Fitting a nanobody to a bacterial effector binding domain

A site that mixes leucine, isoleucine and methionine with polar and charged groups poses a double problem: a binder must cover the greasy surface while giving partners to the polar atoms it shields from water. Here that site belongs to the effector binding domain protein of a putative transcription activator from Algoriphagus.

The target sequence is MEVKVEEITSKTLFGKKTITTLGSQDISALWRPFRQAINKKEGLNPSDYYSIQRYGKDMQSKSLSLNTEFEKCAAIEIVKDACPDGFEEIVLDGGKYATFEYARNMGEIQTILMGFLNNWLPNSAFELDDRNHFETFGPDYDPFSVDSVEVIWIPIKEKGSK

The starting nanobody is QVQLQESGGGLVQPGSSLRLSCAASGFTVKILAEHWVRQAPGKGPEWVSSIDLDNGETNYATSVKGRFSISRDNPSKTLYLQMNSLRPEDSAVYYCAAHYVLLGSILGQVGLYRGQGTQVTVSS

Every structure and verdict here reflects how a computational model pictures the interface, and none comes from an experiment. Residues are numbered sequentially along each chain, without an antibody scheme, and CDR1 to CDR3 are the nanobody's binding loops. Each mutant is compared with its parent, the best design so far.

What happens when Ser105Gly removes a small side chain from CDR3? The mutant is a better predicted binder and becomes the parent. The serine only brushes the target's Gln60 and Leu128, whereas the glycine makes a backbone hydrogen bond to target Tyr55. Binder Leu107 also gains contact with target Ile152, though binder Gln109 leaves target Leu113. Glycine's backbone freedom may let the loop settle into a better shape.

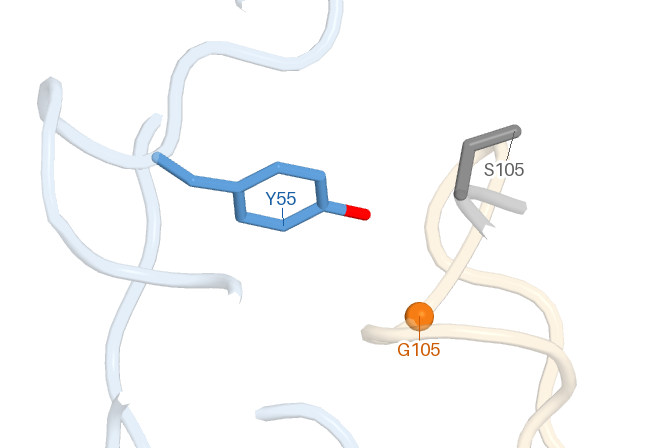
Ser105Gly beside target Tyr55, with the old binder laid onto the new pose, the old side chain in gray, the new residue in orange and the target in blue. Only one of the repeated predictions is pictured each time, with dashes for its possible hydrogen bonds; only those that persist from model to model count as bonds in the text.

How does Asp52His in CDR2 fare together with Gly105Thr and Gly108Met in CDR3? The combination is predicted to be harmful, so the parent stays. Position 52 makes little contact either way. The pose shifts, Thr105 lacks the bond to target Tyr55, and Met108 lies against the target's Tyr55, Met59 and Leu64 but loses the backbone bond to its Gln25. Binder Ile106 and Leu107 both leave target Leu113. Filling in two glycines may distort the loop, though no single substitution can be blamed.

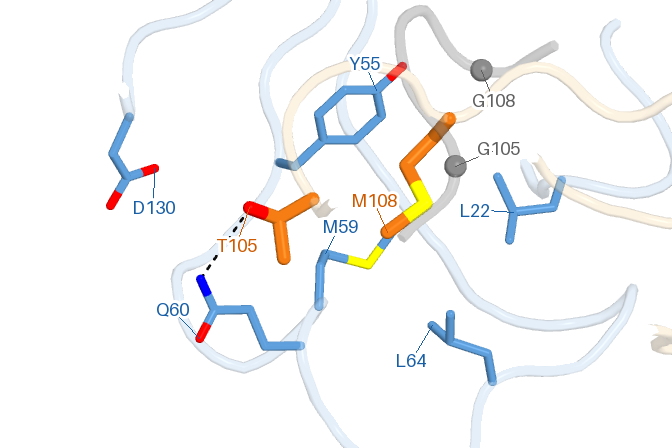
Gly108Met and Gly105Thr near target Tyr55, Met59, Gln60, Leu64 and Asp130, with the old binder overlaid.

What does Gly104Arg do in CDR3? It gives a poorer predicted binder and is set aside. The glycine hardly meets the target, while the arginine hydrogen bonds to the backbone of target Gln60 and Ser61. Meanwhile, binder Leu107 loses target Ile152. The new polar bonds perhaps fail to repay that lost hydrophobic contact.

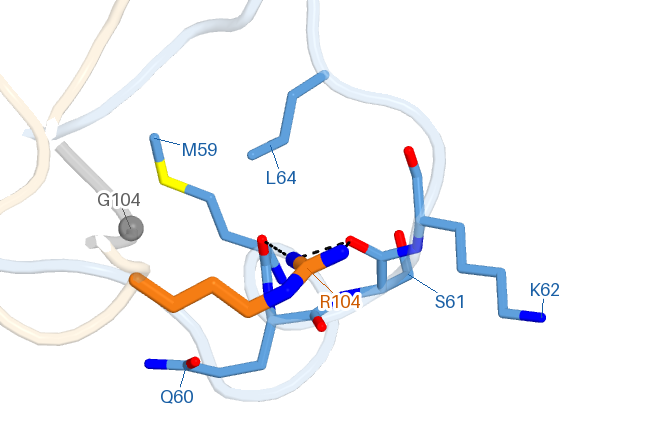
Gly104Arg beside target Met59, Gln60, Ser61, Lys62 and Leu64.

And Gly108Lys, further along the same loop? This substitution is predicted to be harmful and is not kept. In the parent, the backbone of Gly108 hydrogen bonds to the target's Gln25 and Tyr55. The mutant cannot be placed reliably, so its contacts are unknown, but a long charged side chain may be hard to accommodate where the backbone approaches so closely.

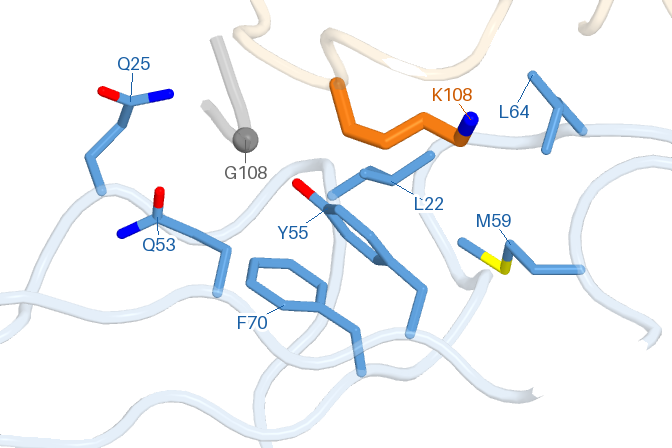
Gly108Lys with target residues including Gln25, Gln53, Tyr55 and Phe70.

What comes of combining Leu32Asn in CDR1, Asp52Glu in CDR2 and Tyr113Phe in CDR3? The result is a far poorer predicted binder, and the parent stands. Binder Leu32 normally rests on the target's Leu64, Ser65 and Leu66, while the other two positions only graze the surface. Putting a polar amide against those leucines is a plausible cause, but there is no dependable mutant structure, and the three effects cannot be separated.

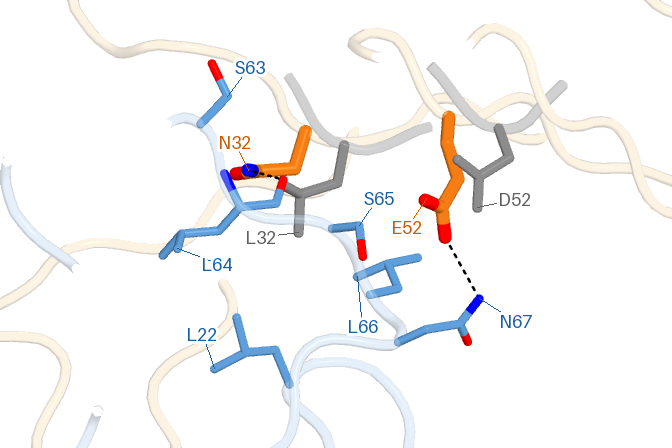
Leu32Asn and Asp52Glu near target Leu22 and the stretch from Ser63 to Asn67.

What if Asp54Gly in CDR2 accompanies Leu103Arg and Gly104Arg in CDR3? Together they are predicted to be helpful, and all three pass into the parent. Gly54 gives up a hydrogen bond to target Ser63, and Arg103 loses the leucine's packing against target Leu117 and Leu128, but Arg104 takes over the Leu128 contact. Binder Lys30 now bonds to the backbone of target Lys62, and binder Leu107 gains a backbone bond to target Tyr55 and contact with target Glu135. Since Gly104Arg alone is unfavorable, the gain seems to need one or both companions, perhaps through a resettling of the loops.

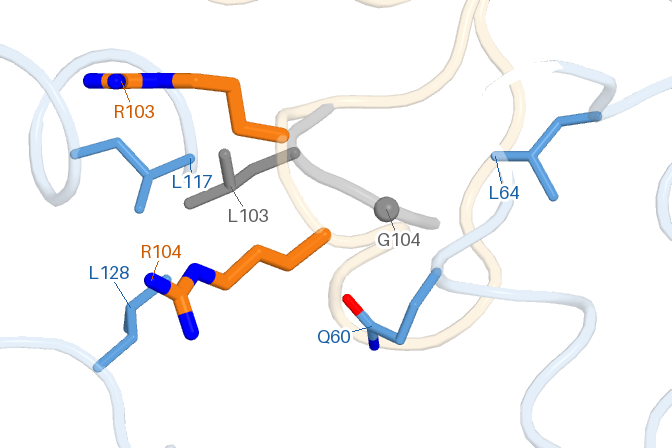
Gly104Arg and Leu103Arg with target Gln60, Leu64, Leu117 and Leu128.

Does reversing a charge in CDR3 with Arg104Glu matter? It is predicted to be harmless but no improvement, so the arginine stays. The glutamate loses the packing against target Leu128 and only skims the target's Tyr55, Met59 and Gln60. Apparently neither that contact nor the positive charge is essential here.

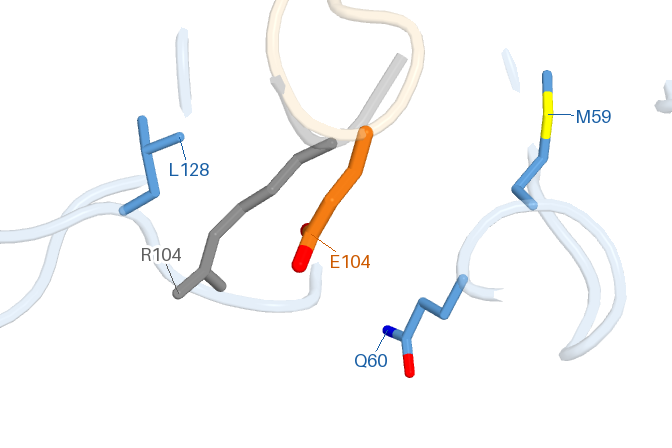
Arg104Glu near target Met59, Gln60 and Leu128.

How does CDR3 respond to the aromatic ring of Leu107Tyr? The mutant is a poorer predicted binder, and leucine is retained. Leu107 contacts the target's Leu113, His133, Glu135 and Ile152, with backbone bonds to its Tyr55 and His133. The tyrosine instead lies against target Tyr55, Met59 and Leu64 and bonds to the Met59 backbone. Both original backbone bonds disappear, as does the one from binder Gly105, suggesting that the ring fits only by pulling the loop out of register.

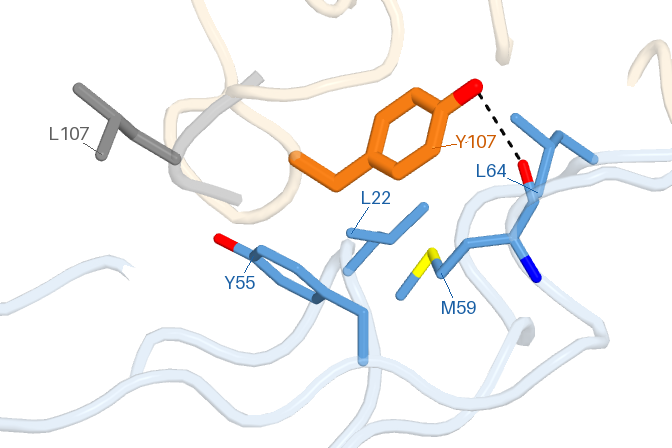
Leu107Tyr among target Leu22, Tyr55, Met59 and Leu64, with the old binder overlaid.

What follows from shortening its neighbor with Ile106Ala? This is predicted to be very harmful, and the parent is unchanged. The isoleucine nestles among the target's Leu113, Leu117, His133 and Ile154. Alanine makes a backbone bond to His133 but loses that packing, and binder Gly105 lets go of target Tyr55. A methyl group is probably too small to anchor the loop on this largely hydrophobic patch.

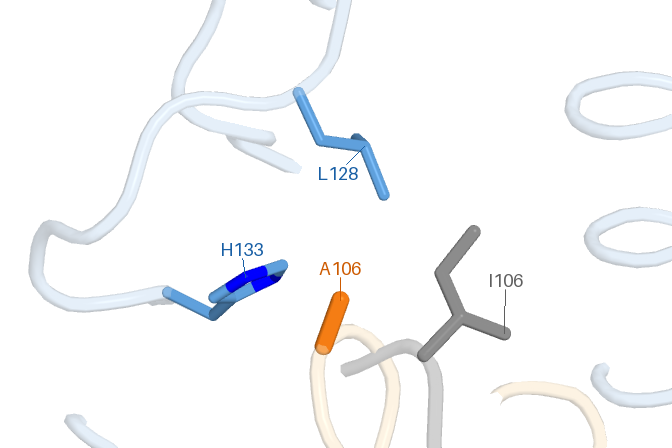
Ile106Ala beside target Leu128 and His133, with the old binder overlaid.

What about Leu32Val in CDR1? Predicted binding is about the same, and the parent keeps its leucine. Valine no longer reaches target Leu22 but still covers the target's Leu64, Ser65 and Leu66. A smaller hydrophobic side chain seems sufficient against that loop.

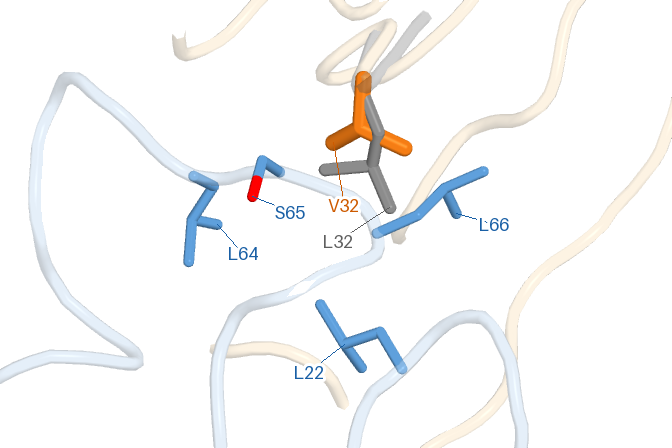
Leu32Val with target Leu22, Leu64, Ser65 and Leu66.

Where does Val110Tyr in CDR3 lead? It yields a much poorer predicted binder and is dropped. The valine touches target Leu22 while its backbone hydrogen bonds to target Gln110. No trustworthy arrangement emerges for the mutant, so crowding by the large ring is only a reasonable guess.

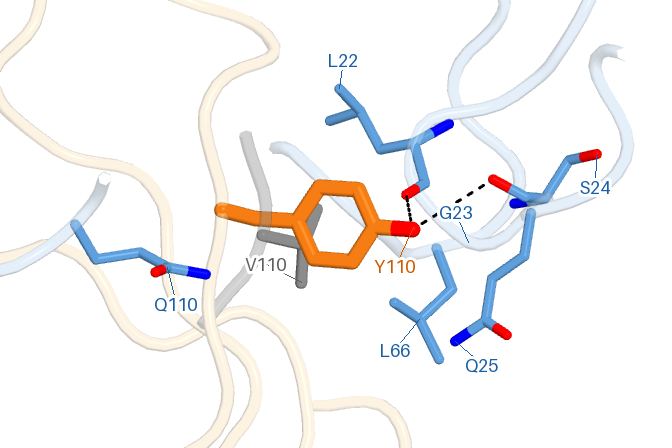
Val110Tyr near target residues including Leu22, Gln25, Leu66 and Gln110.

Does moving a side chain's branch point, as Leu102Ile does in CDR3, make a difference? The substitution is predicted to be harmful, so leucine stays. Isoleucine keeps the contacts with the target's Leu113, Met114 and Leu117 and even adds its Gln110. The losses lie elsewhere: binder Val101 leaves target Leu22, binder Arg104 leaves target Leu128, and binder Gly105 loses its bond to target Tyr55. Branching next to the backbone may alter the path of the loop.

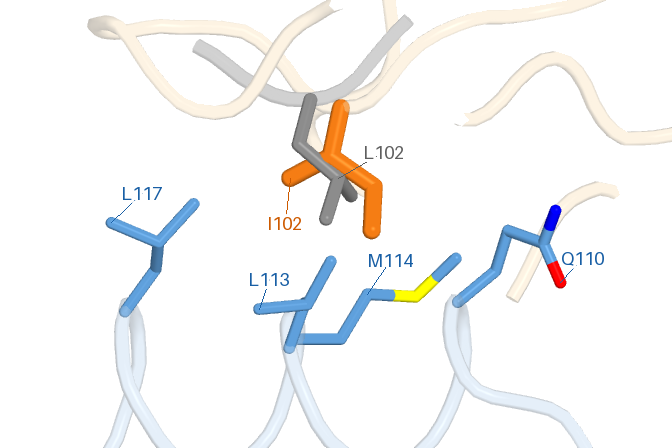
Leu102Ile against target Gln110, Leu113, Met114 and Leu117.

What is the effect of Gln109Tyr in CDR3? This mutant is a better predicted binder and takes over as parent. Like the glutamine, the tyrosine contacts the target's Ile109 and Leu113, but it also reaches target His133 and Glu135 and hydrogen bonds to the latter. A broad ring with a polar tip probably suits this mixed surface. Elsewhere, binder Asp52 and Arg104 gain bonds to the target backbone, while binder Lys30 loses one.

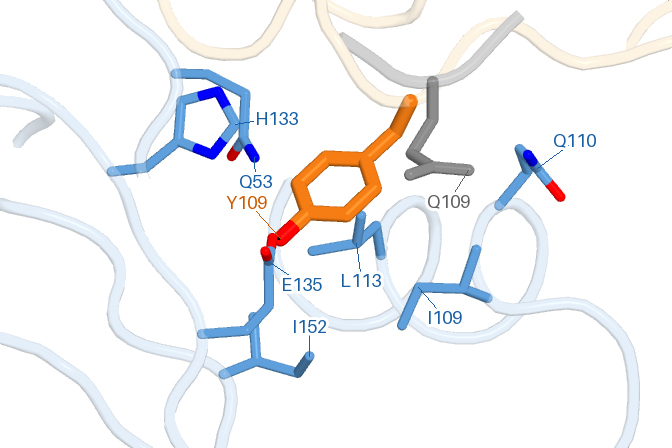
Gln109Tyr with target residues including Ile109, Leu113, His133 and Glu135.

How does Gly108Lys behave in the CDR3 of this new parent? Here it is predicted to be strongly harmful and is discarded. The lysine makes only glancing contact with target Tyr55 and His133, and the glycine's backbone bond to Tyr55 is gone. Binder Arg103 also loses target Leu128, and binder Arg104 its bonds to the backbone of target Met59 and Gln60. Unfavorable results in two parents suggest that lysine is a poor match for the position itself.

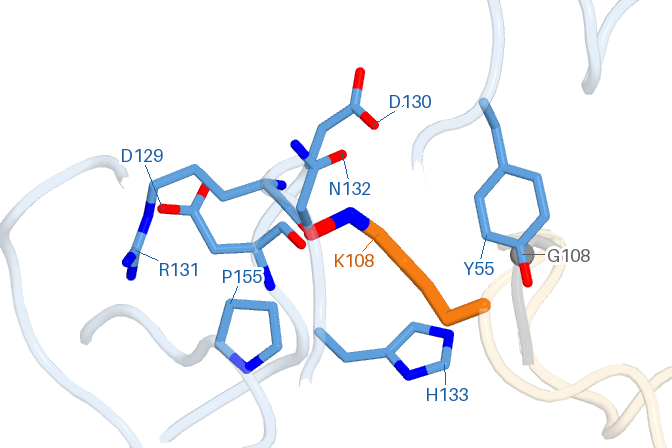
Gly108Lys near target Tyr55 and the stretch from Asp129 to His133, with the old binder overlaid.

What happens when Asp52Glu in CDR2 joins His99Phe and Tyr109Val in CDR3? The mutant is a far poorer predicted binder, and none of the three is kept. In the parent, binder Asp52 bonds to the backbone of target Leu66, binder His99 leans on that same leucine, and binder Tyr109 bonds to target Glu135. Valine cannot reproduce the tyrosine's reach or hydroxyl, but the mutant's placement is too uncertain to explain the result, and any of the three may contribute.

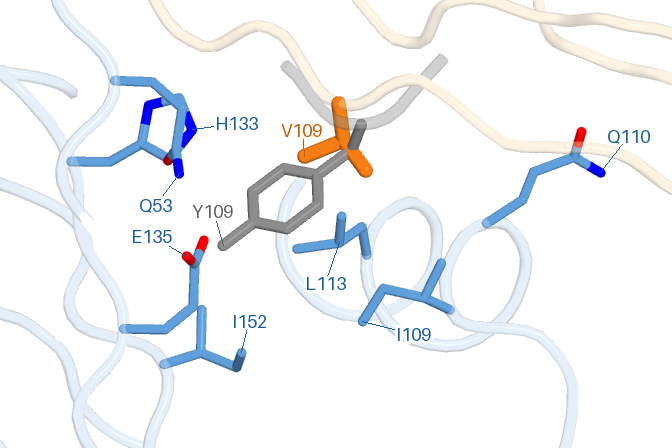
Tyr109Val with target residues including Ile109, Leu113, His133 and Glu135.

The best design overall carries Asp54Gly, Leu103Arg, Gly104Arg, Ser105Gly and Gln109Tyr. It is a far better predicted binder than the starting nanobody, with an interface modelled at moderate confidence.

Its sequence is QVQLQESGGGLVQPGSSLRLSCAASGFTVKILAEHWVRQAPGKGPEWVSSIDLGNGETNYATSVKGRFSISRDNPSKTLYLQMNSLRPEDSAVYYCAAHYVLRRGILGYVGLYRGQGTQVTVSS

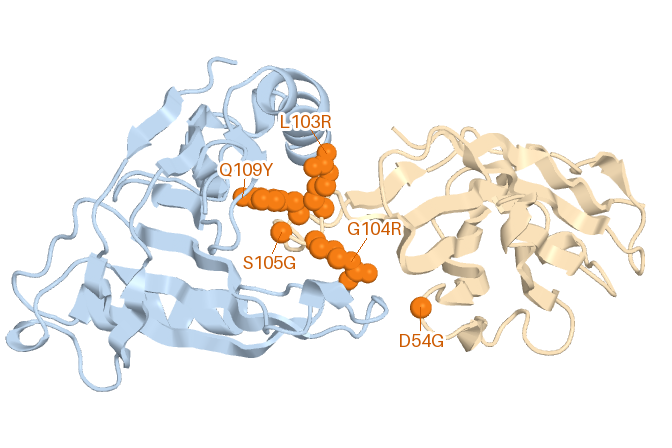
The whole final complex, with the target in pale blue, the binder in pale orange and the side chains that differ from the start as orange spheres.

Against this target, the predictions favor a CDR3 that combines hydrophobic packing with backbone hydrogen bonds. On the binder, that means leucine at 102 against the target helix bearing Leu113, Met114 and Leu117, a substantial hydrophobe such as isoleucine at 106, leucine at 107 and a compact valine at 110. Glycines at 105 and 108 appear to help the loop's backbone approach target Tyr55, and tyrosine at 109 both covers surface and pairs with target Glu135. In CDR1, either leucine or valine at 32 serves against target Leu64 and Leu66, while position 104 in CDR3 tolerates either charge in the one parent where they are compared.

The predictions disfavor tyrosine at binder positions 107 and 110, lysine at 108, alanine at 106 and even isoleucine at 102. They also caution against valuing a new contact in isolation, since a side chain can gain one while the rest of the loop loses its hold.